# Redesigning a miniprotein against a putative nitroreductase

The target is a bacterial putative nitroreductase TM1586 domain-containing protein.

Target sequence: MLMDTYKAIIQKRDTRNYTDKVISDQDLNKILQAGRMAGSSTNKQPYEFIVIRSKDQRTAISACGNFMKHAINAPLLVAIAMPKEHTLFDAGRAGQNMMLAAWELGISSCPVVTHDTEGSSYVLDLPDDLLVRYVIVMGYHDHTYPVGNGRNRKPLDSITHFEKW

Starting binder: SDDEEEEYFEKVLKVLSKVYEKLDGDDKERLIKFAKFYARLLARGLKLDSFLKVMNKLFKGFSEDTQKAIVKALKKLE

Backbone model:
């Protein structure tokens, strides 16, 4: 399925407007499984997933990010908890896997930053050695809103360098 | 909005002023964090009972007497 994977990667777009349709536990399990299978530095598997469905928890976590207002109305959030001293790259790998798996299932998503890591630690009752920097917001796209298809991408040649800058 | 959150924060601090005066330094800092976050969640429509559940770790860091005083004071905002 190399062509299906490449197509999903090229076509996936972040969305921020969702219906209230519930994401099934079966689809959630597929999404979390995709995140679990992300590679990590020396196979440390540092990421932990916190599933958030309740309105009160979505509201609370939305207060921890400058750009998270849309999370209040999304049916599902997955917070990615990481050890404080671990590279965020592994969280990014897990998050992107989850978003692409969701896309294949017809589920839209947007990754968001929790700028207030102290606040998110309280909201999620995190152990002292963990933090959440990223939350994946997920839902079925509300088709009364456009999906951004005219976003500019820098030309490939302008961001590709050989041997040196 | 940031303006709305600040207005709530000022109201929450005012209502908690007597509780604040009775606390020592570490608990004073905890109360300021509590008030700031409660103001954010008030601005987003979360009611006190829900706030206390989602922010349980922060709230339970106070003594039981302080917890009761906080709830009593904040009920005046509702």
């Amino acid at each position: 399925m190399l062509m299906d994977t490449y197509k999903a990667i090229i076509q996936k777009r972040d969305t921020r407007n969702y219906t209230d349709k519930v994401i099934s536990d079966q689809d959630l399990n597929k999404i979390l499984q995709a995140g679990r299978m992300a590679g990590s530095s020396t196979n440390k598997q540092p990421y932990e997933f916190i599933v958030i469905r309740s309105k009160d928890q979505r509201t609370a976590i939305s207060a921890c990010g400058n750009f998270m207002k849309h999370a209040i109305n999304a049916p599902l959030l997955v917070a990615i908890a990481m050890p404080k001293e671990h590279t965020l790259f592994d969280a990014g790998r897990a998050g992107q896997n989850m978003m692409l798996a969701a896309w294949e299932l017809g589920i839209s998503s947007c990754p968001v930053v929790t700028h207030d890591t102290e606040g998110s630690s309280y909201v999620l009752d995190l152990p002292d050695d963990l933090l959440v920097r990223y939350v994946i917001v997920m839902g079925y796209h509300d088709h009364t809103y456009p999906v951004g298809n005219g976003r500019n991408r820098k030309p490939l040649d302008s961001i590709t360098h050989f041997e040196k800058w | 909005s940031d303006d709305e959150e600040e207005e709530y924060f000022e109201k929450v601090l005012k209502v908690l002023s007597k509780v604040y005066e009775k606390l020592d330094g570490d608990d004073k800092e905890r109360l300021i964090k509590f008030a700031k976050f409660y103001a954010r969640l008030l601005a987003r429509g979360l009611k006190l009972d829900s706030f206390l559940k989602v922010m349980n770790k922060l709230f339970k860091g106070f003594s039981e007497d302080t917890q009761k005083a906080i709830v009593k004071a904040l009920k005046k905002l509702e």

All structures and binding effects here are computed, and none has been tested in the lab.

## 1. F37Y

The binder's Phe37, on helix 2, rests against the target's Ala63, Cys64, Gly119 and Val123. Replacing it with tyrosine improves predicted engagement, and this mutant becomes the current lead.

Tyr37 lies against the target's Asp116, Gly119 and Tyr122, hydrogen bonding to Asp116 and the Gly119 backbone. The hydroxyl probably gives the ring a polar anchor that phenylalanine cannot offer.

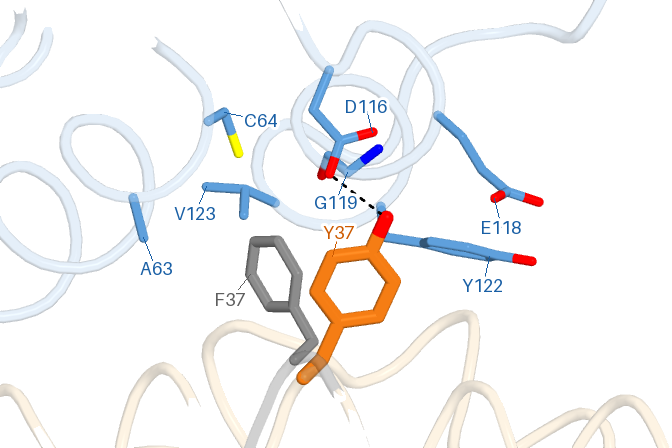
F37Y near target residues Ala63, Asp116, Gly119 and Tyr122, with the old side chain gray, the new one orange and the target's residues blue. Each close-up shows one of several predicted models, with close polar atoms joined by dashes; the discussion ignores those that don't recur across predictions.

## 2. L58G

Leu58, on binder helix 4, leans on the target's Tyr122. The predicted call on L58G: far worse, so leucine stays.

The mutant cannot be placed reliably on the target. Glycine removes the side chain covering Tyr122 and may also loosen the helix.

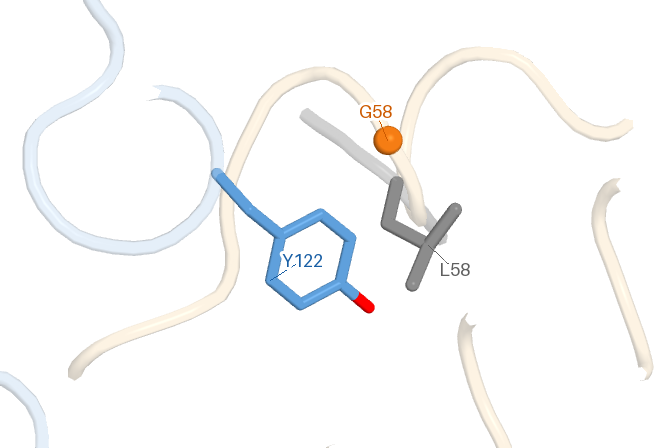
L58G beside the target's Tyr122.

## 3. Y37D

The binder's Tyr37 hydrogen bonds to the target's Asp116 and Gly119 and touches Tyr122. With Y37D in place, predicted binding falls sharply, and the current lead keeps tyrosine.

No trustworthy bound arrangement emerges. Aspartate gives up the ring and would bring negative charge near the target's Asp116 and Glu118, both plausible costs.

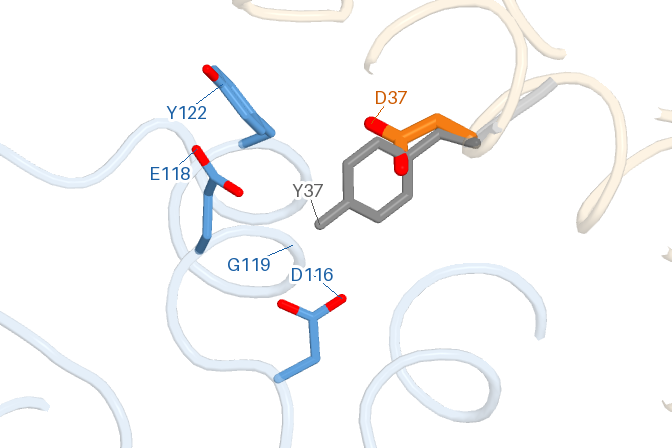
Y37D, overlaid on the earlier design's bound position, with target residues Asp116, Glu118, Gly119 and Tyr122.

## 4. L58W

Here tryptophan replaces Leu58, the binder's contact with the target's Tyr122. Introduced into this binder, L58W is a predicted setback and is dropped.

Trp58 still meets Tyr122, but the binder's Lys33 no longer nestles against the target's Glu118. The bulky ring may shift how the binder sits.

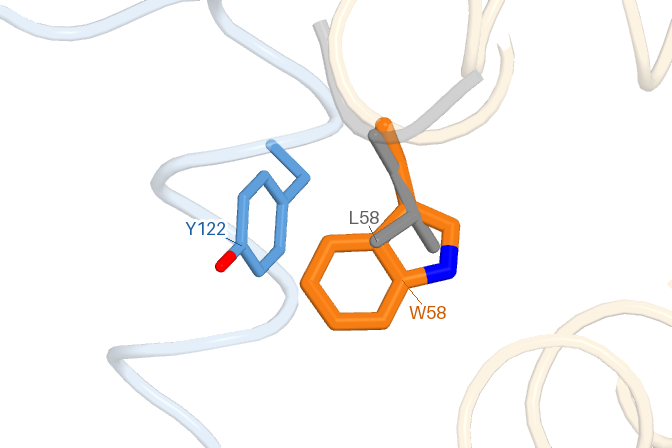
L58W next to the target's Tyr122.

## 5. V54M

Val54, on binder helix 3, touches the target's Asp56 and Ala60. Under V54M, the interface is expected to weaken, so valine remains.

Met54 also reaches the target's Gln57 and Val123, while the binder's Arg40 loses a hydrogen bond to the target's Ala63 backbone. The longer chain may crowd a spot that suits a compact residue.

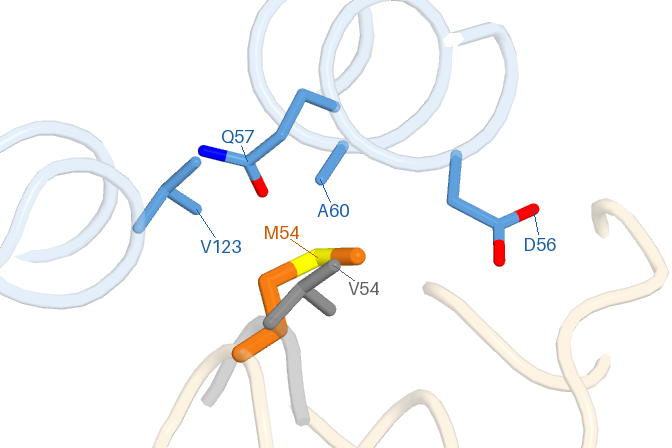
V54M among target residues Asp56, Gln57, Ala60 and Val123.

## 6. L46M

Let's turn to L46M, in a binder loop where leucine touches the target's Thr59. It is predicted to help binding and joins the current lead.

Met46 spans the target's Asp56 and Thr59, although the binder's Val54 slips off the target's Ala60. A flexible, unbranched chain probably follows this helix surface more closely.

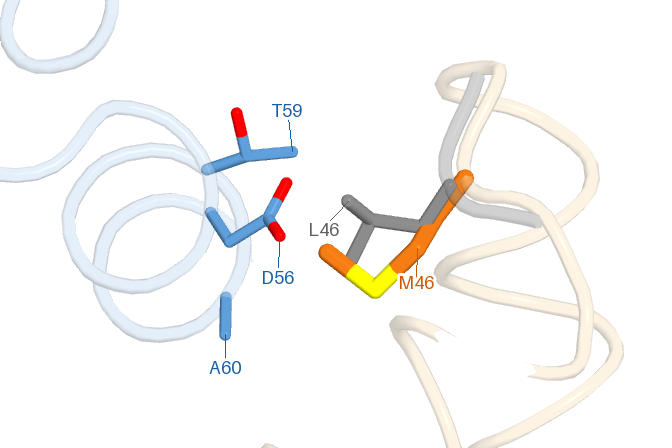
L46M with target residues Asp56, Thr59 and Ala60.

## 7. R40Y

Arg40, on binder helix 2, forms a salt bridge with the target's Asp116, touches Ala63 and hydrogen bonds to its backbone. With R40Y, modeled engagement is comparable to the current lead's, and arginine is retained.

Tyr40 rests on the target's Ser62 and Ala63 and hydrogen bonds to Ser62. Elsewhere, the binder's Asp2 pairs with the target's Lys69, while binder Tyr37 loses some packing. Gains and losses seem to cancel.

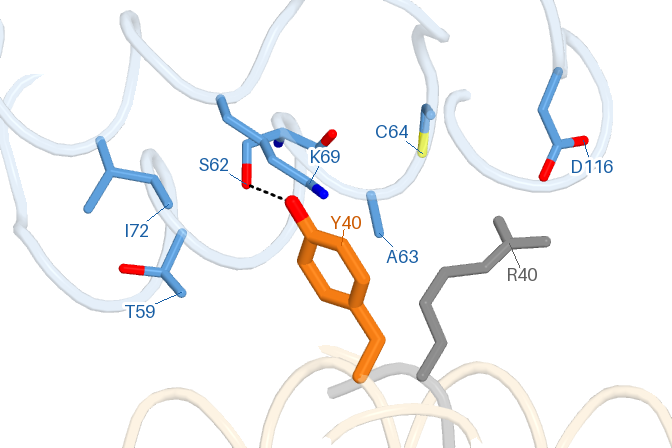
R40Y near target residues Ser62, Ala63, Lys69 and Asp116.

## 8. M46S

The binder's Met46 covers the target's Asp56 and Thr59. For M46S, the computed verdict is much worse, and methionine stays.

Ser46 only grazes Thr59. It is probably too short to cover this surface.

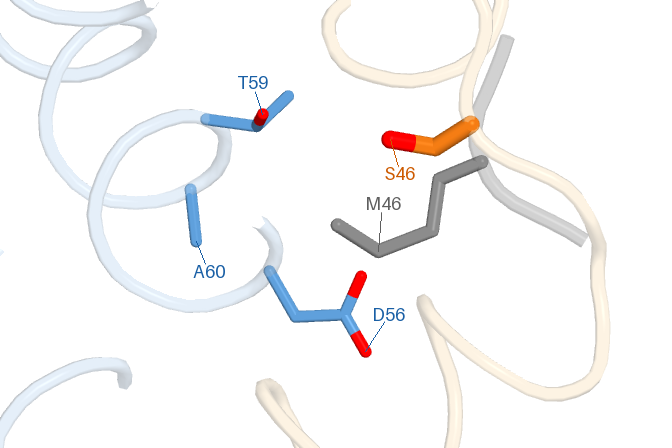
M46S beside target residues Asp56, Thr59 and Ala60.

## 9. K33F

Lys33, on binder helix 2, lies along the target's Glu118 and forms a salt bridge with it. With K33F in place, predicted binding drops, so the replacement is set aside.

Phe33 touches the target's Glu118 and Tyr122 but cannot pair charges. The binder's Tyr37 also loses its hydrogen bonds to the target's Asp116 and Gly119, suggesting that the new ring disturbs that anchor.

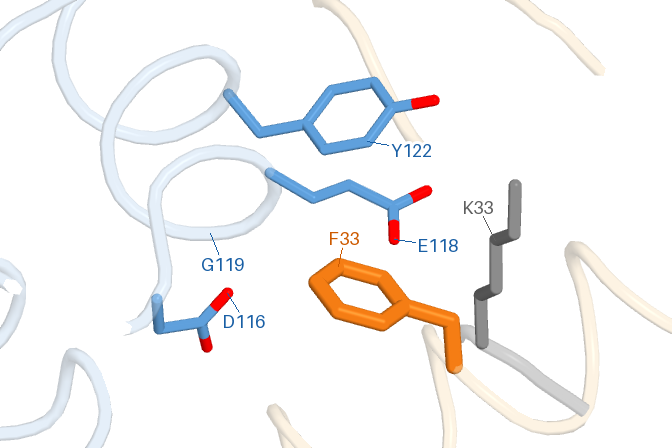
K33F with target residues Asp116, Glu118, Gly119 and Tyr122.

## 10. V54K

In the current lead, Val54 touches the target's Asp56 and Val123. V54K is a major setback for modeled binding and is not kept.

Lys54 contacts the target's Asp56, Gln57 and Ala60, hydrogen bonding to Gln57. However, binder residues Met46 and Ser50 let go of Asp56, and binder Met55 leaves Val123. As with methionine, a long chain here appears to displace other contacts.

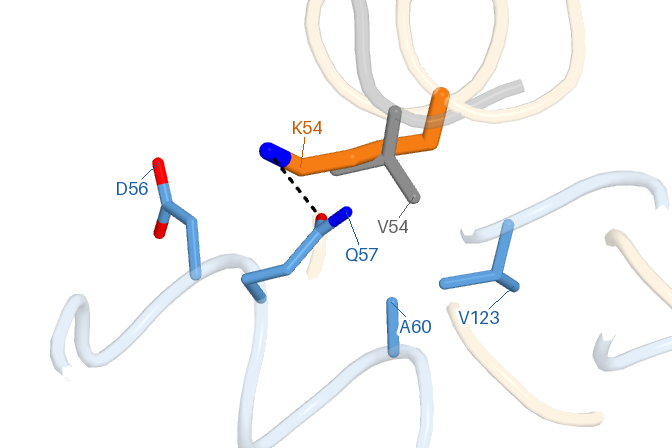
V54K among target residues Asp56, Gln57, Ala60 and Val123.

## 11. R40K

Lysine preserves the charge of the binder's Arg40, which engages the target's Ala63 and Asp116. Under R40K, the predicted interface is about as strong as before, and the current lead is unchanged.

Lys40 merely brushes Ala63 and makes no salt bridge, while the binder's Val54 regains the target's Ala60. The bridge to Asp116 therefore looks dispensable.

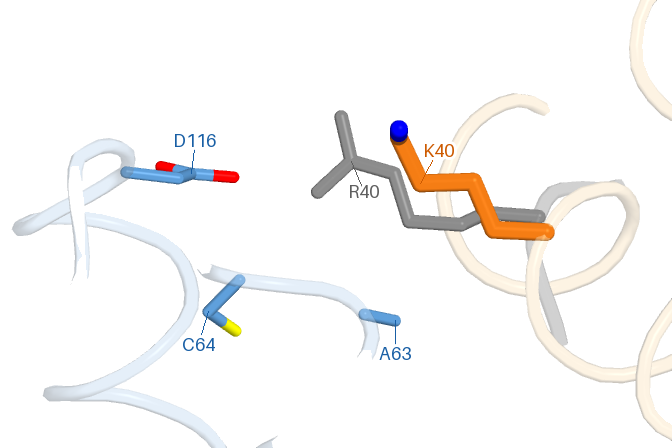
R40K near target residues Ala63, Cys64 and Asp116.

## 12. K57R

Lys57, on binder helix 4, touches the target's Tyr122, hydrogen bonds to the Leu126 backbone and pairs with Asp128. What about K57R? It is predicted to help, and it is carried forward.

Arg57 keeps the Tyr122 and Leu126 contacts, switches its salt bridge to the target's Asp125, and hydrogen bonds to both the side chain and backbone of Ser121. Its broad guanidinium group likely suits this cluster of oxygens.

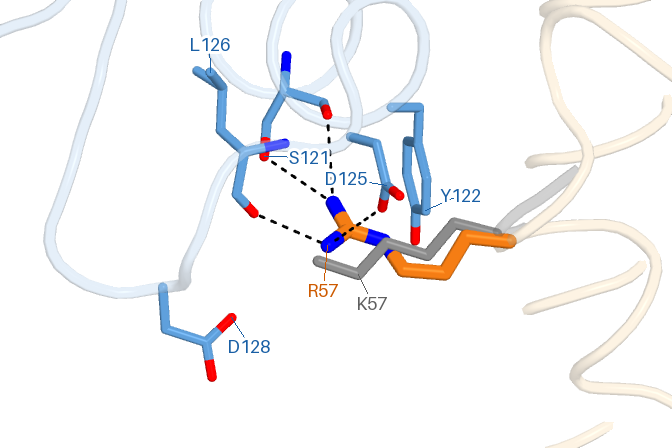
K57R with target residues Ser121, Tyr122, Asp125, Leu126 and Asp128.

## 13. F59L

Phe59, on binder helix 4, has no lasting contact with the target. F59L reduces predicted engagement, so phenylalanine stays.

Leu59 makes no steady contact either, leaving the result unexplained by the interface. The ring might support the binder's own fold.

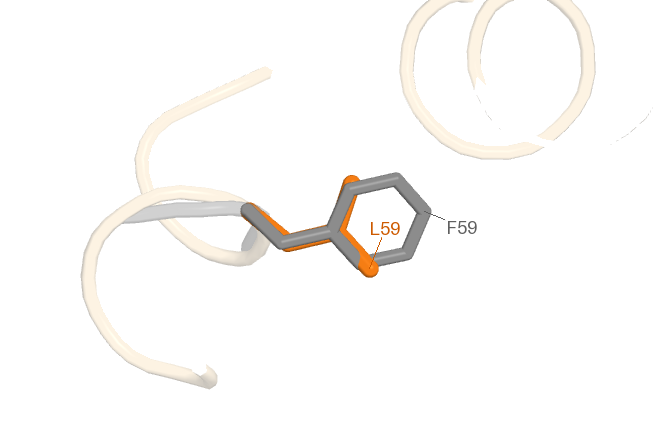
F59L, with no target residue close enough to be drawn.

## 14. M46A

Alanine now replaces the binder's Met46, which lies across the target's Asp56 and Thr59. The predicted call on M46A: far worse, and the current lead stands.

Ala46 has no stable hold on the target. Since alanine and serine both fare badly, the problem is probably lost reach rather than polarity.

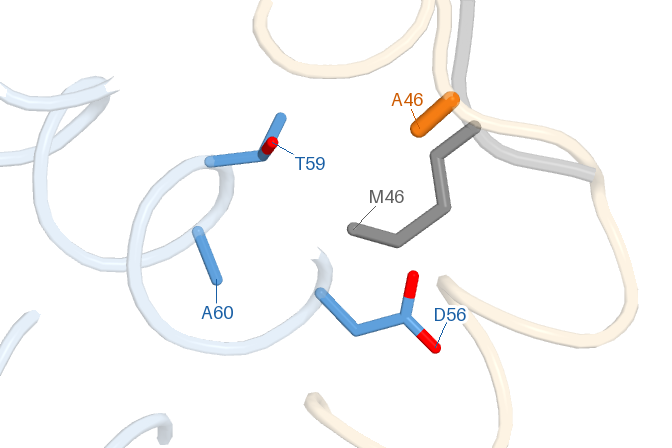
M46A beside target residues Asp56, Thr59 and Ala60.

## 15. M55Y and L58M

The binder's Met55, in a loop, touches the target's Tyr122 and Val123, while its Leu58 touches Tyr122. With M55Y and L58M in place, predicted binding rises, and both enter the current lead.

Tyr55 and Met58 keep the same partners, so the contacts alone do not explain the gain. The pair may fit more snugly around Tyr122, but neither replacement can be credited separately.

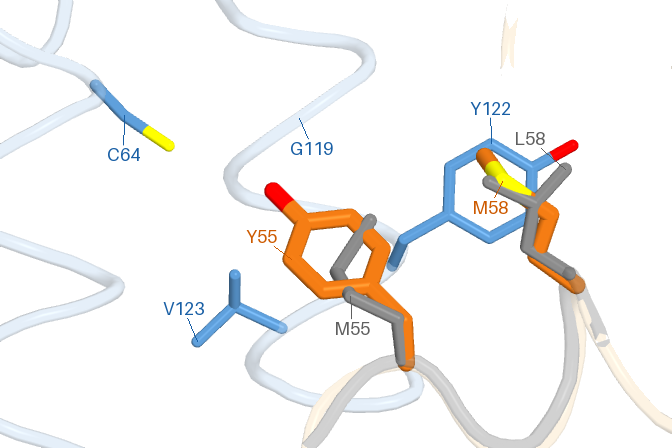
M55Y and L58M with target residues Cys64, Gly119, Tyr122 and Val123.

## 16. R40F

The binder's Arg40 still touches the target's Ala63 and pairs with Asp116. R40F is a large predicted setback and is discarded.

Phe40 sits on the target's Ser62 and Ala63. Binder residues Asp2 and Glu5 gain salt bridges to the target's Lys69, but binder Lys33, Arg44 and Met46 lose packing. Tyrosine and lysine were tolerated here, albeit in an earlier lead, so a polar tip may matter more than charge.

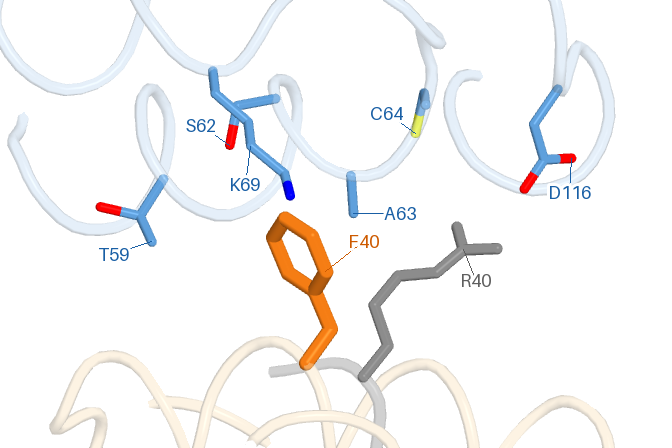
R40F near target residues Ser62, Ala63, Lys69 and Asp116.

## What this target wants

The best design combines F37Y, L46M, M55Y, K57R and L58M. It has a confidently modeled interface and is predicted to bind far better than the starting binder.

Final binder: SDDEEEEYFEKVLKVLSKVYEKLDGDDKERLIKFAKYYARLLARGMKLDSFLKVYNRMFKGFSEDTQKAIVKALKKLE

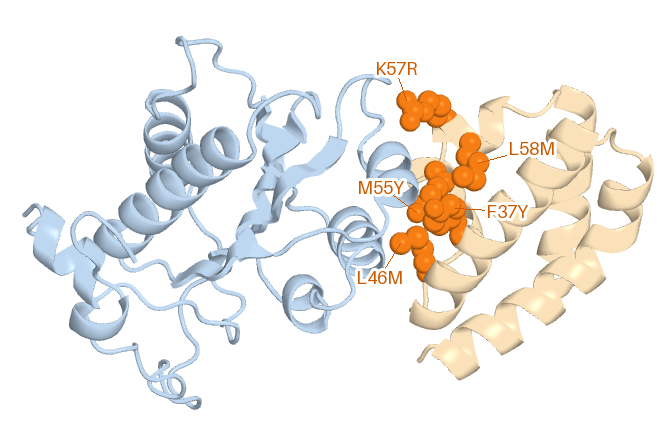
The whole final complex, with the target pale blue, the binder pale orange and side chains that differ from the start as orange spheres.

The predictions favor a binder that covers two stretches of the target. Along the helix bearing Asp56, Thr59 and Ala63, they favor a long hydrophobic side chain at binder position 46, ideally methionine, and a compact valine at 54. The binder's Leu41, Arg44 and Ser50 also contact this helix, though they were never varied. Binder position 40 accepts arginine, lysine or tyrosine, all with polar ends.

From the target's Asp116 to Leu126, the favored binder residues are Lys33 for Glu118, Tyr37 for hydrogen bonds to Asp116 and Gly119, and Arg57 for Ser121, Asp125 and the Leu126 backbone. The binder's Tyr55 and Met58 are favored as a pair around the target's Tyr122.

On the binder, the predictions argue against small residues at 46, long ones at 54, glycine or tryptophan at 58, aspartate at 37, and phenylalanine at 33 or 40. They also favor keeping Phe59 over leucine, even though it makes no steady contact with the target.